Target, an HTH marR-type domain-containing protein: MEKYKSIDHQLRATWQTVAKMYNEQAVKHDSTMATAFVLLNIDKVKGTPSTALGPLMGMEPTSLSRILKNMEDKGAISREKNPEDGRSVIIKLTAYGKEMRAISKGHVIQFNDTVMHHVTEKDLEGFFKVTSAINKLIATKEIYKEISKKAV

Starting binder: QNLNDLNGHDALMKVAAEIEKNDYTLKESLKYLKKQAKKTSGEVSDTLDMGAAFVKKYVKENGLDEDDVTSSQVVAIIPSFFFTTWVGLLRSN

The two are predicted to dock like this:
Amino acid sequence: MEKYKSIDHQLRATWQTVAKMYNEQAVKHDSTMATAFVLLNIDKVKGTPSTALGPLMGMEPTSLSRILKNMEDKGAISREKNPEDGRSVIIKLTAYGKEMRAISKGHVIQFNDTVMHHVTEKDLEGFFKVTSAINKLIATKEIYKEISKKAV
Amino acid sequence: QNLNDLNGHDALMKVAAEIEKNDYTLKESLKYLKKQAKKTSGEVSDTLDMGAAFVKKYVKENGLDEDDVTSSQVVAIIPSFFFTTWVGLLRSN
Repeated sequence: MEKYKSIDHQLRATWQTVAKMYNEQAVKHDSTMATAFVLLNIDKVKGTPSTALGPLMGMEPTSLSRILKNMEDKGAISREKNPEDGRSVIIKLTAYGKEMRAISKGHVIQFNDTVMHHVTEKDLEGFFKVTSAINKLIATKEIYKEISKKAV
Repeated sequence: QNLNDLNGHDALMKVAAEIEKNDYTLKESLKYLKKQAKKTSGEVSDTLDMGAAFVKKYVKENGLDEDDVTSSQVVAIIPSFFFTTWVGLLRSN
């Protein structure tokens, strides 16, 4: 029996495959999902105070502290005294941490570039038209609008 | 069964499948994720902890009623954790 294709099934199934691929690629380059998420939340230029990082990530202090220690041991982050608050430190990316972040970003860029080169421009435009139409119908609340009651 | 034999992504998805199978509430789901994080180590433990934190934050930020969040909704939020991480990196400097 041929499986039903629906917009929502396709969106979920495809994204899950892409996310799995990104994670597998990161592992090949000595990175992890956890590391990538921390790297995303540290300001590249200024760093991020340790007291602000937990709330930004929604994490409890004990869980975050353990993860940051592991990243520090691997040389991906460093800690600097916070001149504004002696009880907190500023978490900064090292040169290695910046390299890890750049490599992870590169995996996402390469996925997009590869896919765009393997489909026609028309099909790609069609994909963005469909996804834009979905977002618009939802934002305007037209999906469940009671239009058919007037016709019946 | 042995979560530490998986990478963090696959471990989190396996735990998510157990959440849906057992039809856990949001509170039970968060507790279960944190319990599995404590039973595991390394990247698996870190990813499960981060997944729990992400789900909790997502529910709060999107104004969802905690008492109305189903197991299927918890499972559906988890792909957004992966999306936020990877697509966020693409958009970052």

All structures and outcomes here were computed by a structure prediction model, not measured, and real binding may differ.

## Variant 1: L89→Q

L89, in the binder's fourth helix, lay against the target's L40 and R101. The predicted effect of L89→Q was weaker binding, so the starting design remained the reference. The variant could not be placed with confidence, but a polar amide probably suited this partly greasy site less than leucine did.

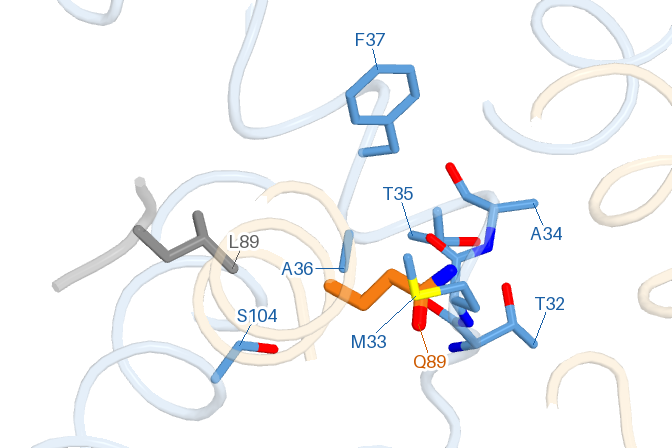
L89→Q overlaid on the starting pose near target M33, A36 and F37, with the old side chain gray, the new one orange and target residues blue. Dashes in these pictures mark polar contacts in a single prediction; the description keeps to bonds found in a majority of the models.

## Variant 2: E43→D

E43, in the binder's third helix, touched target T32. Next to the reference, the E43→D variant was predicted to bind better, and it became the new reference. D43 still met T32, and binder W86 picked up target N23. The shorter acid may have fitted more easily, though the contacts gave little explanation.

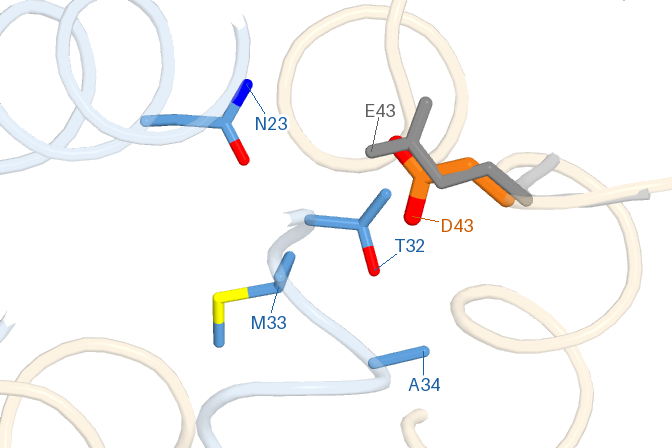
E43→D with target N23, T32, M33 and A34.

## Variant 3: L89→D

In this reference, binder L89 touched target A36, L40 and R101. Introducing L89→D brought a steep decline in predicted binding, and the edit was dropped. No reliable pose emerged. Burying a charge against alanine and leucine would be costly, presumably more than the nearby arginine could repay.

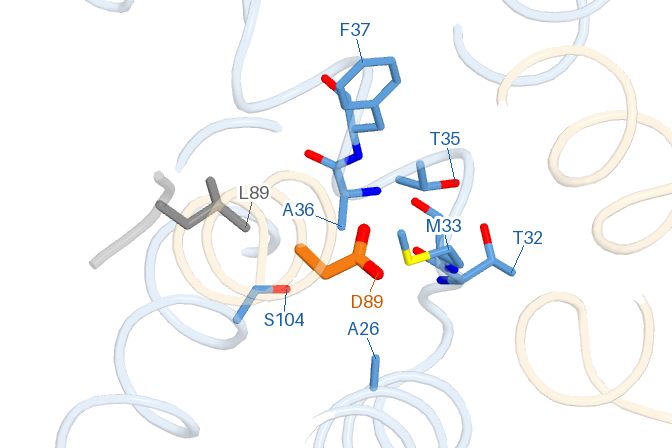
L89→D overlaid on the reference pose near target M33, A36, F37 and S104.

## Variant 4: L89→I

This edit put a branched isomer in place of the binder leucine that met target A36, L40 and R101. The takeaway for L89→I was that modelled binding deteriorated, so leucine stayed. I89 kept A36 and L40 but traded R101 for S104 and K105, while binder W86 lost target N23. Hydrophobicity alone seemed insufficient, and shape or reach probably mattered too.

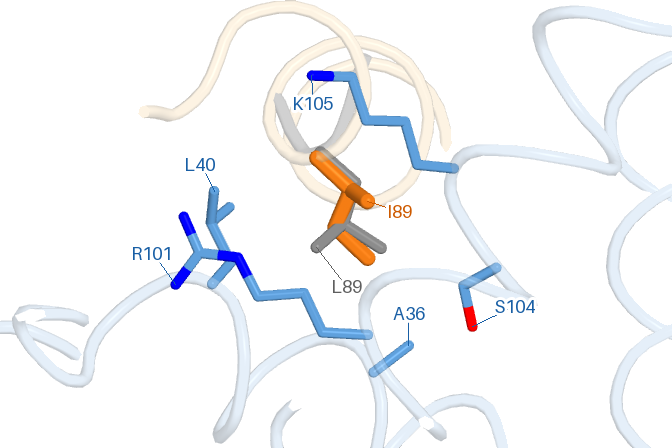
L89→I with target A36, L40, R101, S104 and K105.

## Variant 5: A53→Y and F83→A

Binder A53, in the third helix, sat against the target loop at G58 and M59, and F83, in the fourth, rested on target W15. The expected effect of the pair was much weaker binding, and neither edit was kept. The complex was too uncertain to read. Tyrosine may have crowded the loop, alanine may have left W15 uncovered, or both.

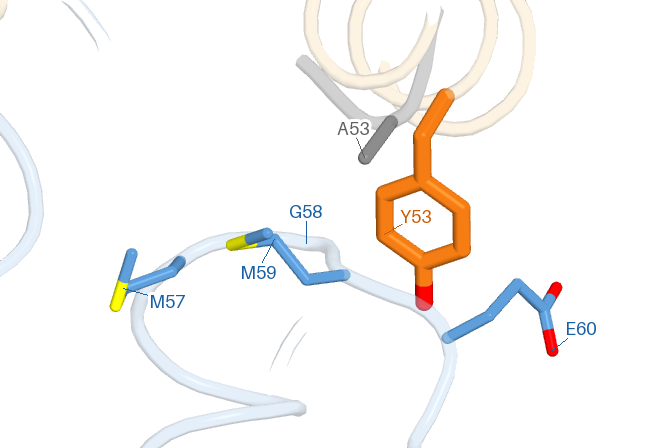
A53→Y with target M57, G58, M59 and E60.

## Variant 6: D49→N

D49, in the binder's third helix, formed a salt bridge with target R66. Compared with the reference, the D49→N variant was predicted to bind worse and was set aside. N49 only grazed target S63. Binder K57 gained a hydrogen bond to the target's L56 backbone, but binder D46, M50 and A53 each lost some packing. With the size almost unchanged, the missing charge was the likely cause.

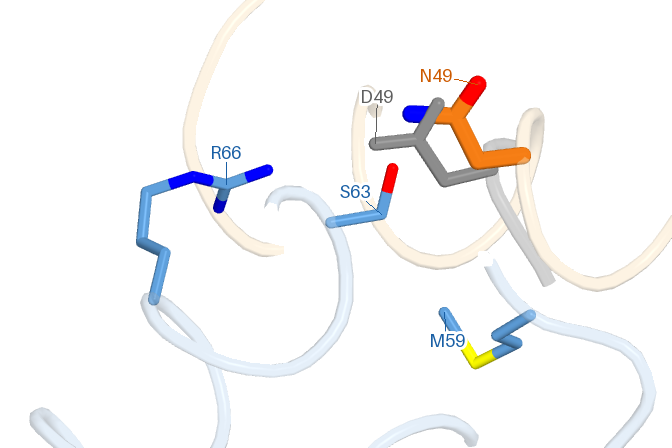
D49→N with target M59, S63 and R66.

## Variant 7: A53→N and F54→I

Binder A53 lay on target G58 and M59, while its neighbor F54 just brushed target F37. Introducing both edits gave a large drop in computed binding, and the reference stood. The model found no dependable arrangement. A second enlargement of A53 hinted at tight space, although losing F54 might instead have disturbed the binder's own packing.

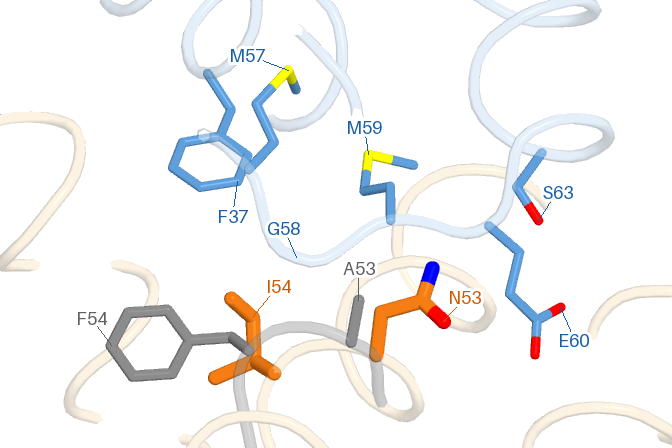
A53→N and F54→I with target F37, G58, M59 and S63.

## Variant 8: H9→L and S45→D

H9, in the binder's first helix, touched target A19, K20 and N23, and S45, in the third, had slight contact with target R66. For this pair, predicted binding deteriorated, and both edits were discarded. The pose was uncertain, so the loss could not be traced to either removing histidine's polar ring or adding an acid near R66.

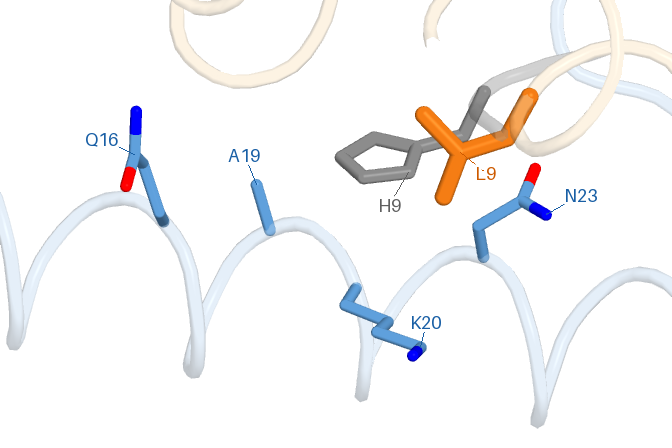
H9→L with target Q16, A19, K20 and N23.

## Variant 9: F83→Y

Binder F83 packed against target W15. The predicted effect of F83→Y was stronger binding, and this variant became the reference. Y83 kept the aromatic contact and showed no new partner. Its hydroxyl may have suited a partly exposed position, but the contacts did not account for the gain.

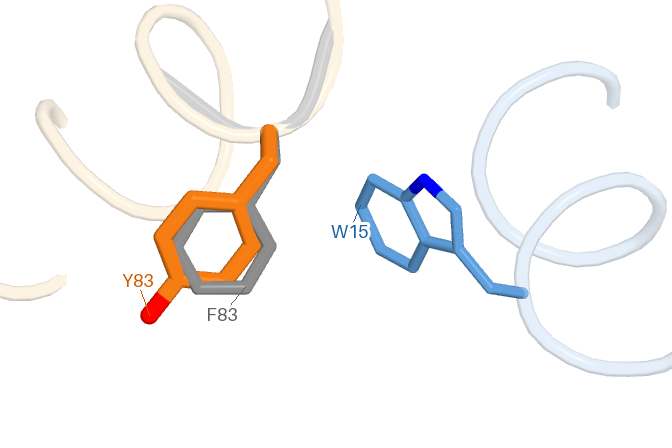
F83→Y with target W15.

## Variant 10: N93→Y

N93, the binder's C-terminal residue, made a backbone hydrogen bond with target R101. Against the reference, the N93→Y variant was predicted to bind far worse, and it was not retained. Y93 only skimmed target K44, R101 and K105, the hydrogen bond disappeared, and binder W86 lost target V108. The bulky ring may have unsettled this end of the binder.

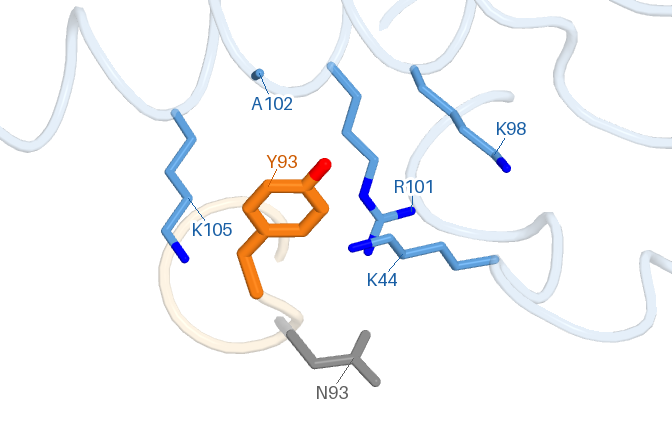
N93→Y with target K44, R101 and K105.

## Variant 11: N93→D

The same binder asparagine, bonded through the backbone to target R101, was changed to an acid of similar size. Introducing N93→D gave no real shift in predicted binding, so the reference was unchanged. D93 also lost the bond and merely grazed target K44, R101 and K105. That loss alone was therefore unlikely to explain the tyrosine result, which pointed more toward bulk.

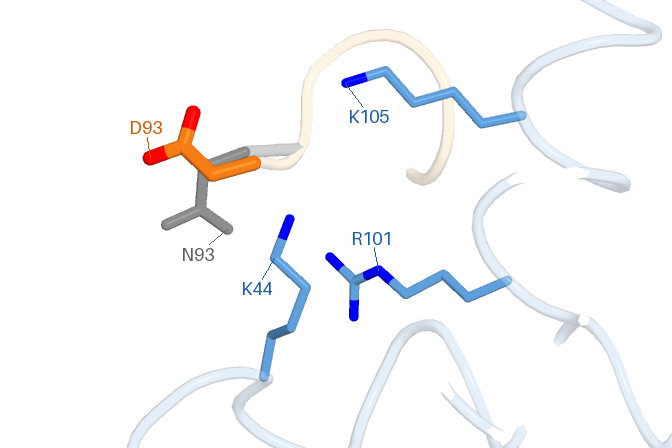
N93→D with target K44, R101 and K105.

## Variant 12: S92→E

S92, in the binder's tail, hydrogen-bonded to target R101 and made a backbone hydrogen bond with K105. With S92→E, modelled binding deteriorated, and serine stayed. E92 lost both bonds and lay on target L40 without forming a salt bridge. Binder L89 gained target S104 and K105, while W86 lost V108. Glutamate was probably too long to reproduce serine's close geometry.

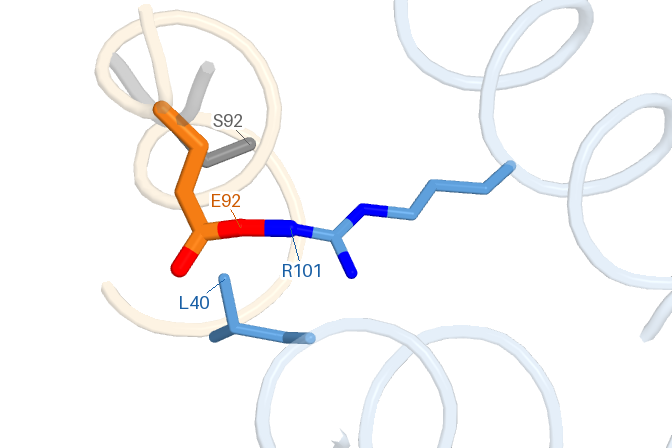
S92→E with target L40 and R101.

## Variant 13: F82→T and L89→F

In the binder's fourth helix, F82 touched target W15, A19 and M33, and L89 touched L40 and R101. The computed effect of the two edits was stronger binding, and both entered the reference. T82 kept the same partners, while F89 spread across target A36, L39, L40, R101, S104 and K105. Binder H9 and W86 gained hydrogen bonds to target N23 as binder N7 lost its own. The ring plausibly filled its site better than leucine, but neither edit was tested alone.

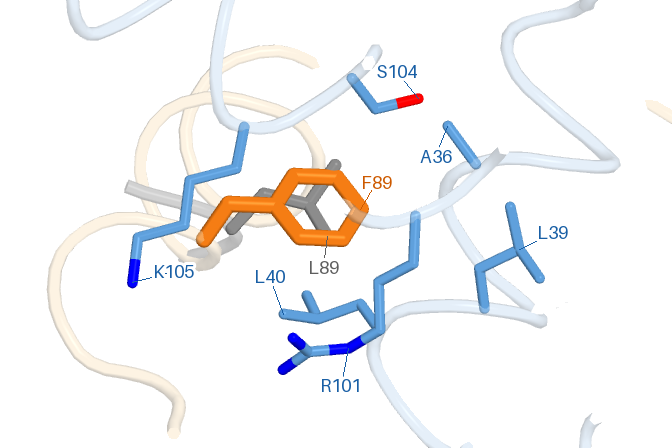
L89→F with target A36, L39, L40, R101, S104 and K105.

## Variant 14: K57→Y and V87→A

Binder K57, in the third helix, touched target G58, and V87, in the fourth, touched target W15. Next to the reference, this variant was expected to bind much worse, and it was abandoned. Its placement was unreliable. A rigid ring beside the target loop or thinner packing on W15 could each have been responsible.

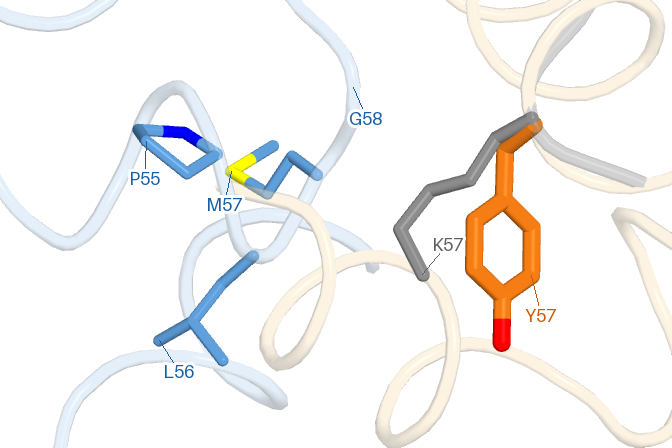
K57→Y overlaid on the reference pose near target P55, L56, M57 and G58.

## Variant 15: P79→E and T85→V

In the binder's fourth helix, P79 scarcely reached target W15, and T85 lay on target A36 and F37. Introducing both edits improved predicted binding, and the variant became the reference. E79 formed a salt bridge with target R12 and a hydrogen bond with Q16. V85 added target M33, and binder T82 now hydrogen-bonded to W15, though it lost packing on W15 and A19. An acid facing arginine and a methyl replacing a hydroxyl on a greasy patch were both plausible contributors.

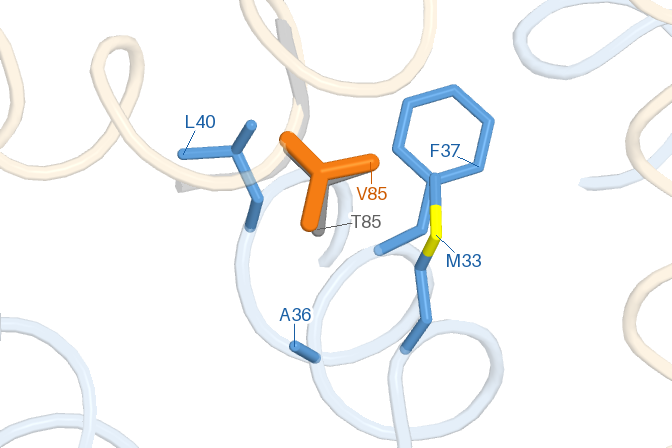
T85→V with target M33, A36, F37 and L40.

## Variant 16: H9→L and M13→Y

Binder H9 touched target A19, K20 and M33 and hydrogen-bonded to N23, while M13, also in the first helix, had no consistent partner. The takeaway was that computed binding deteriorated, so neither edit was carried forward. L9 kept the packing without the hydrogen bond. Y13 reached target Q16 and K20, and binder D10 lost its salt bridge to K20. Either polar loss might have mattered.

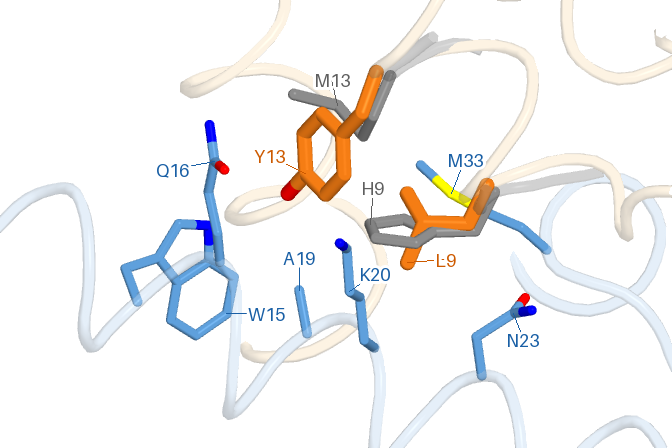
H9→L and M13→Y with target Q16, A19, K20, N23 and M33.

## Variant 17: D46→V

D46, in the binder's third helix, formed a salt bridge with target R66 and touched I67. D46→V was predicted to leave binding about as strong as before, and the reference was retained. V46 kept I67, while binder S45 gained a hydrogen bond to R66 and D43 gained one to target T32. These bonds, with binder D49 still present, may have covered for the missing charge.

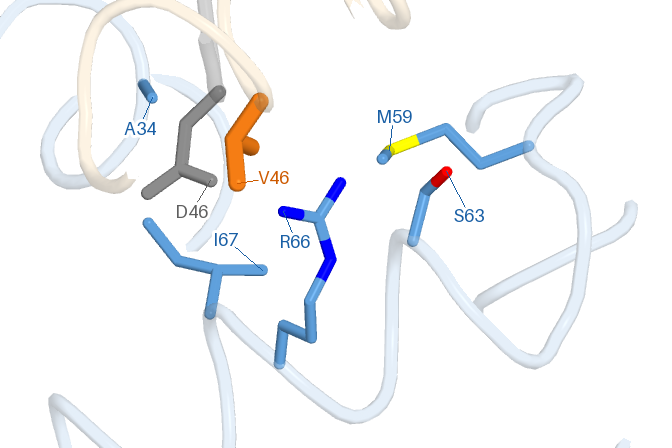
D46→V with target A34, S63, R66 and I67.

## Variant 18: M13→Y and N93→D

Binder M13 had no regular target contact, and N93 now made a backbone hydrogen bond with target K44. This variant was predicted to bind about as well as the reference, which stayed in place. Y13 touched target Q16, and D93 brushed K44, R101 and K105. Since N93→D had been neutral alone, M13→Y was probably tolerated, making H9→L the likelier liability in variant 16. Yet binder H9 lost its hydrogen bond to target N23 here too, so that bond alone was a poor explanation.

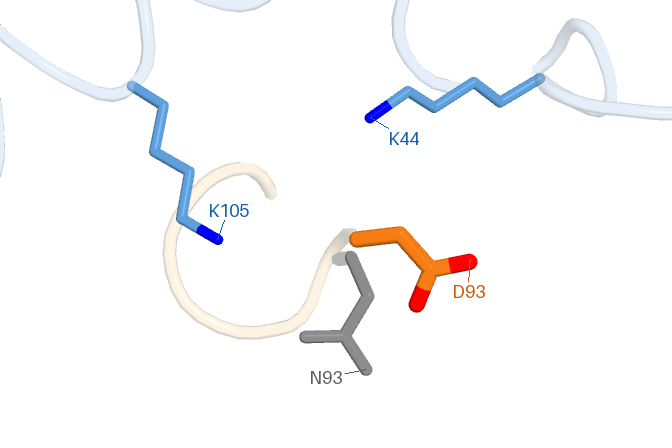
N93→D with target K44 and K105.

## What the predictions favored

The best design was variant 15, carrying E43→D, P79→E, F82→T, F83→Y, T85→V and L89→F. It had a confidently modelled interface and was predicted to bind far better than the start.

Its sequence: QNLNDLNGHDALMKVAAEIEKNDYTLKESLKYLKKQAKKTSGDVSDTLDMGAAFVKKYVKENGLDEDDVTSSQVVAIIESFTYTVWVGFLRSN

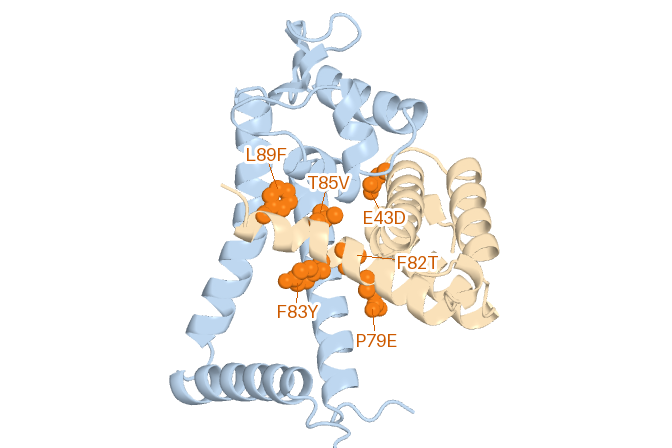
The final complex, with the target pale blue, the binder pale orange and side chains that differ from the start as orange spheres.

The predictions favored a largely hydrophobic center on the binder's fourth and third helices. Binder M50, F81 and V85 covered the target patch around M33 and F37, W86 lay between target Y22 and V108, and F89 met A36 and L40. Y83 and V87 covered target W15. Position 89 appeared to want a large nonpolar side chain, since glutamine, aspartate and even isoleucine fared worse than leucine.

Around that center, the favored binder residues were polar and specifically placed: E79 facing target R12, D49 facing R66, a short acid at 43 beside T32, and a small hydrogen-bonding S92 beside R101. The charge at binder position 46 seemed dispensable. Support for E79, T82, V85 and F89 came only from paired edits.

The clearest things to avoid in the binder were a charge at 89, loss of the acid at 49, glutamate at 92 and a bulky ring at 93. Less directly, paired edits argued for keeping H9, leaving A53 small against the target's G58–M59 loop, and not trimming the side chains over target W15.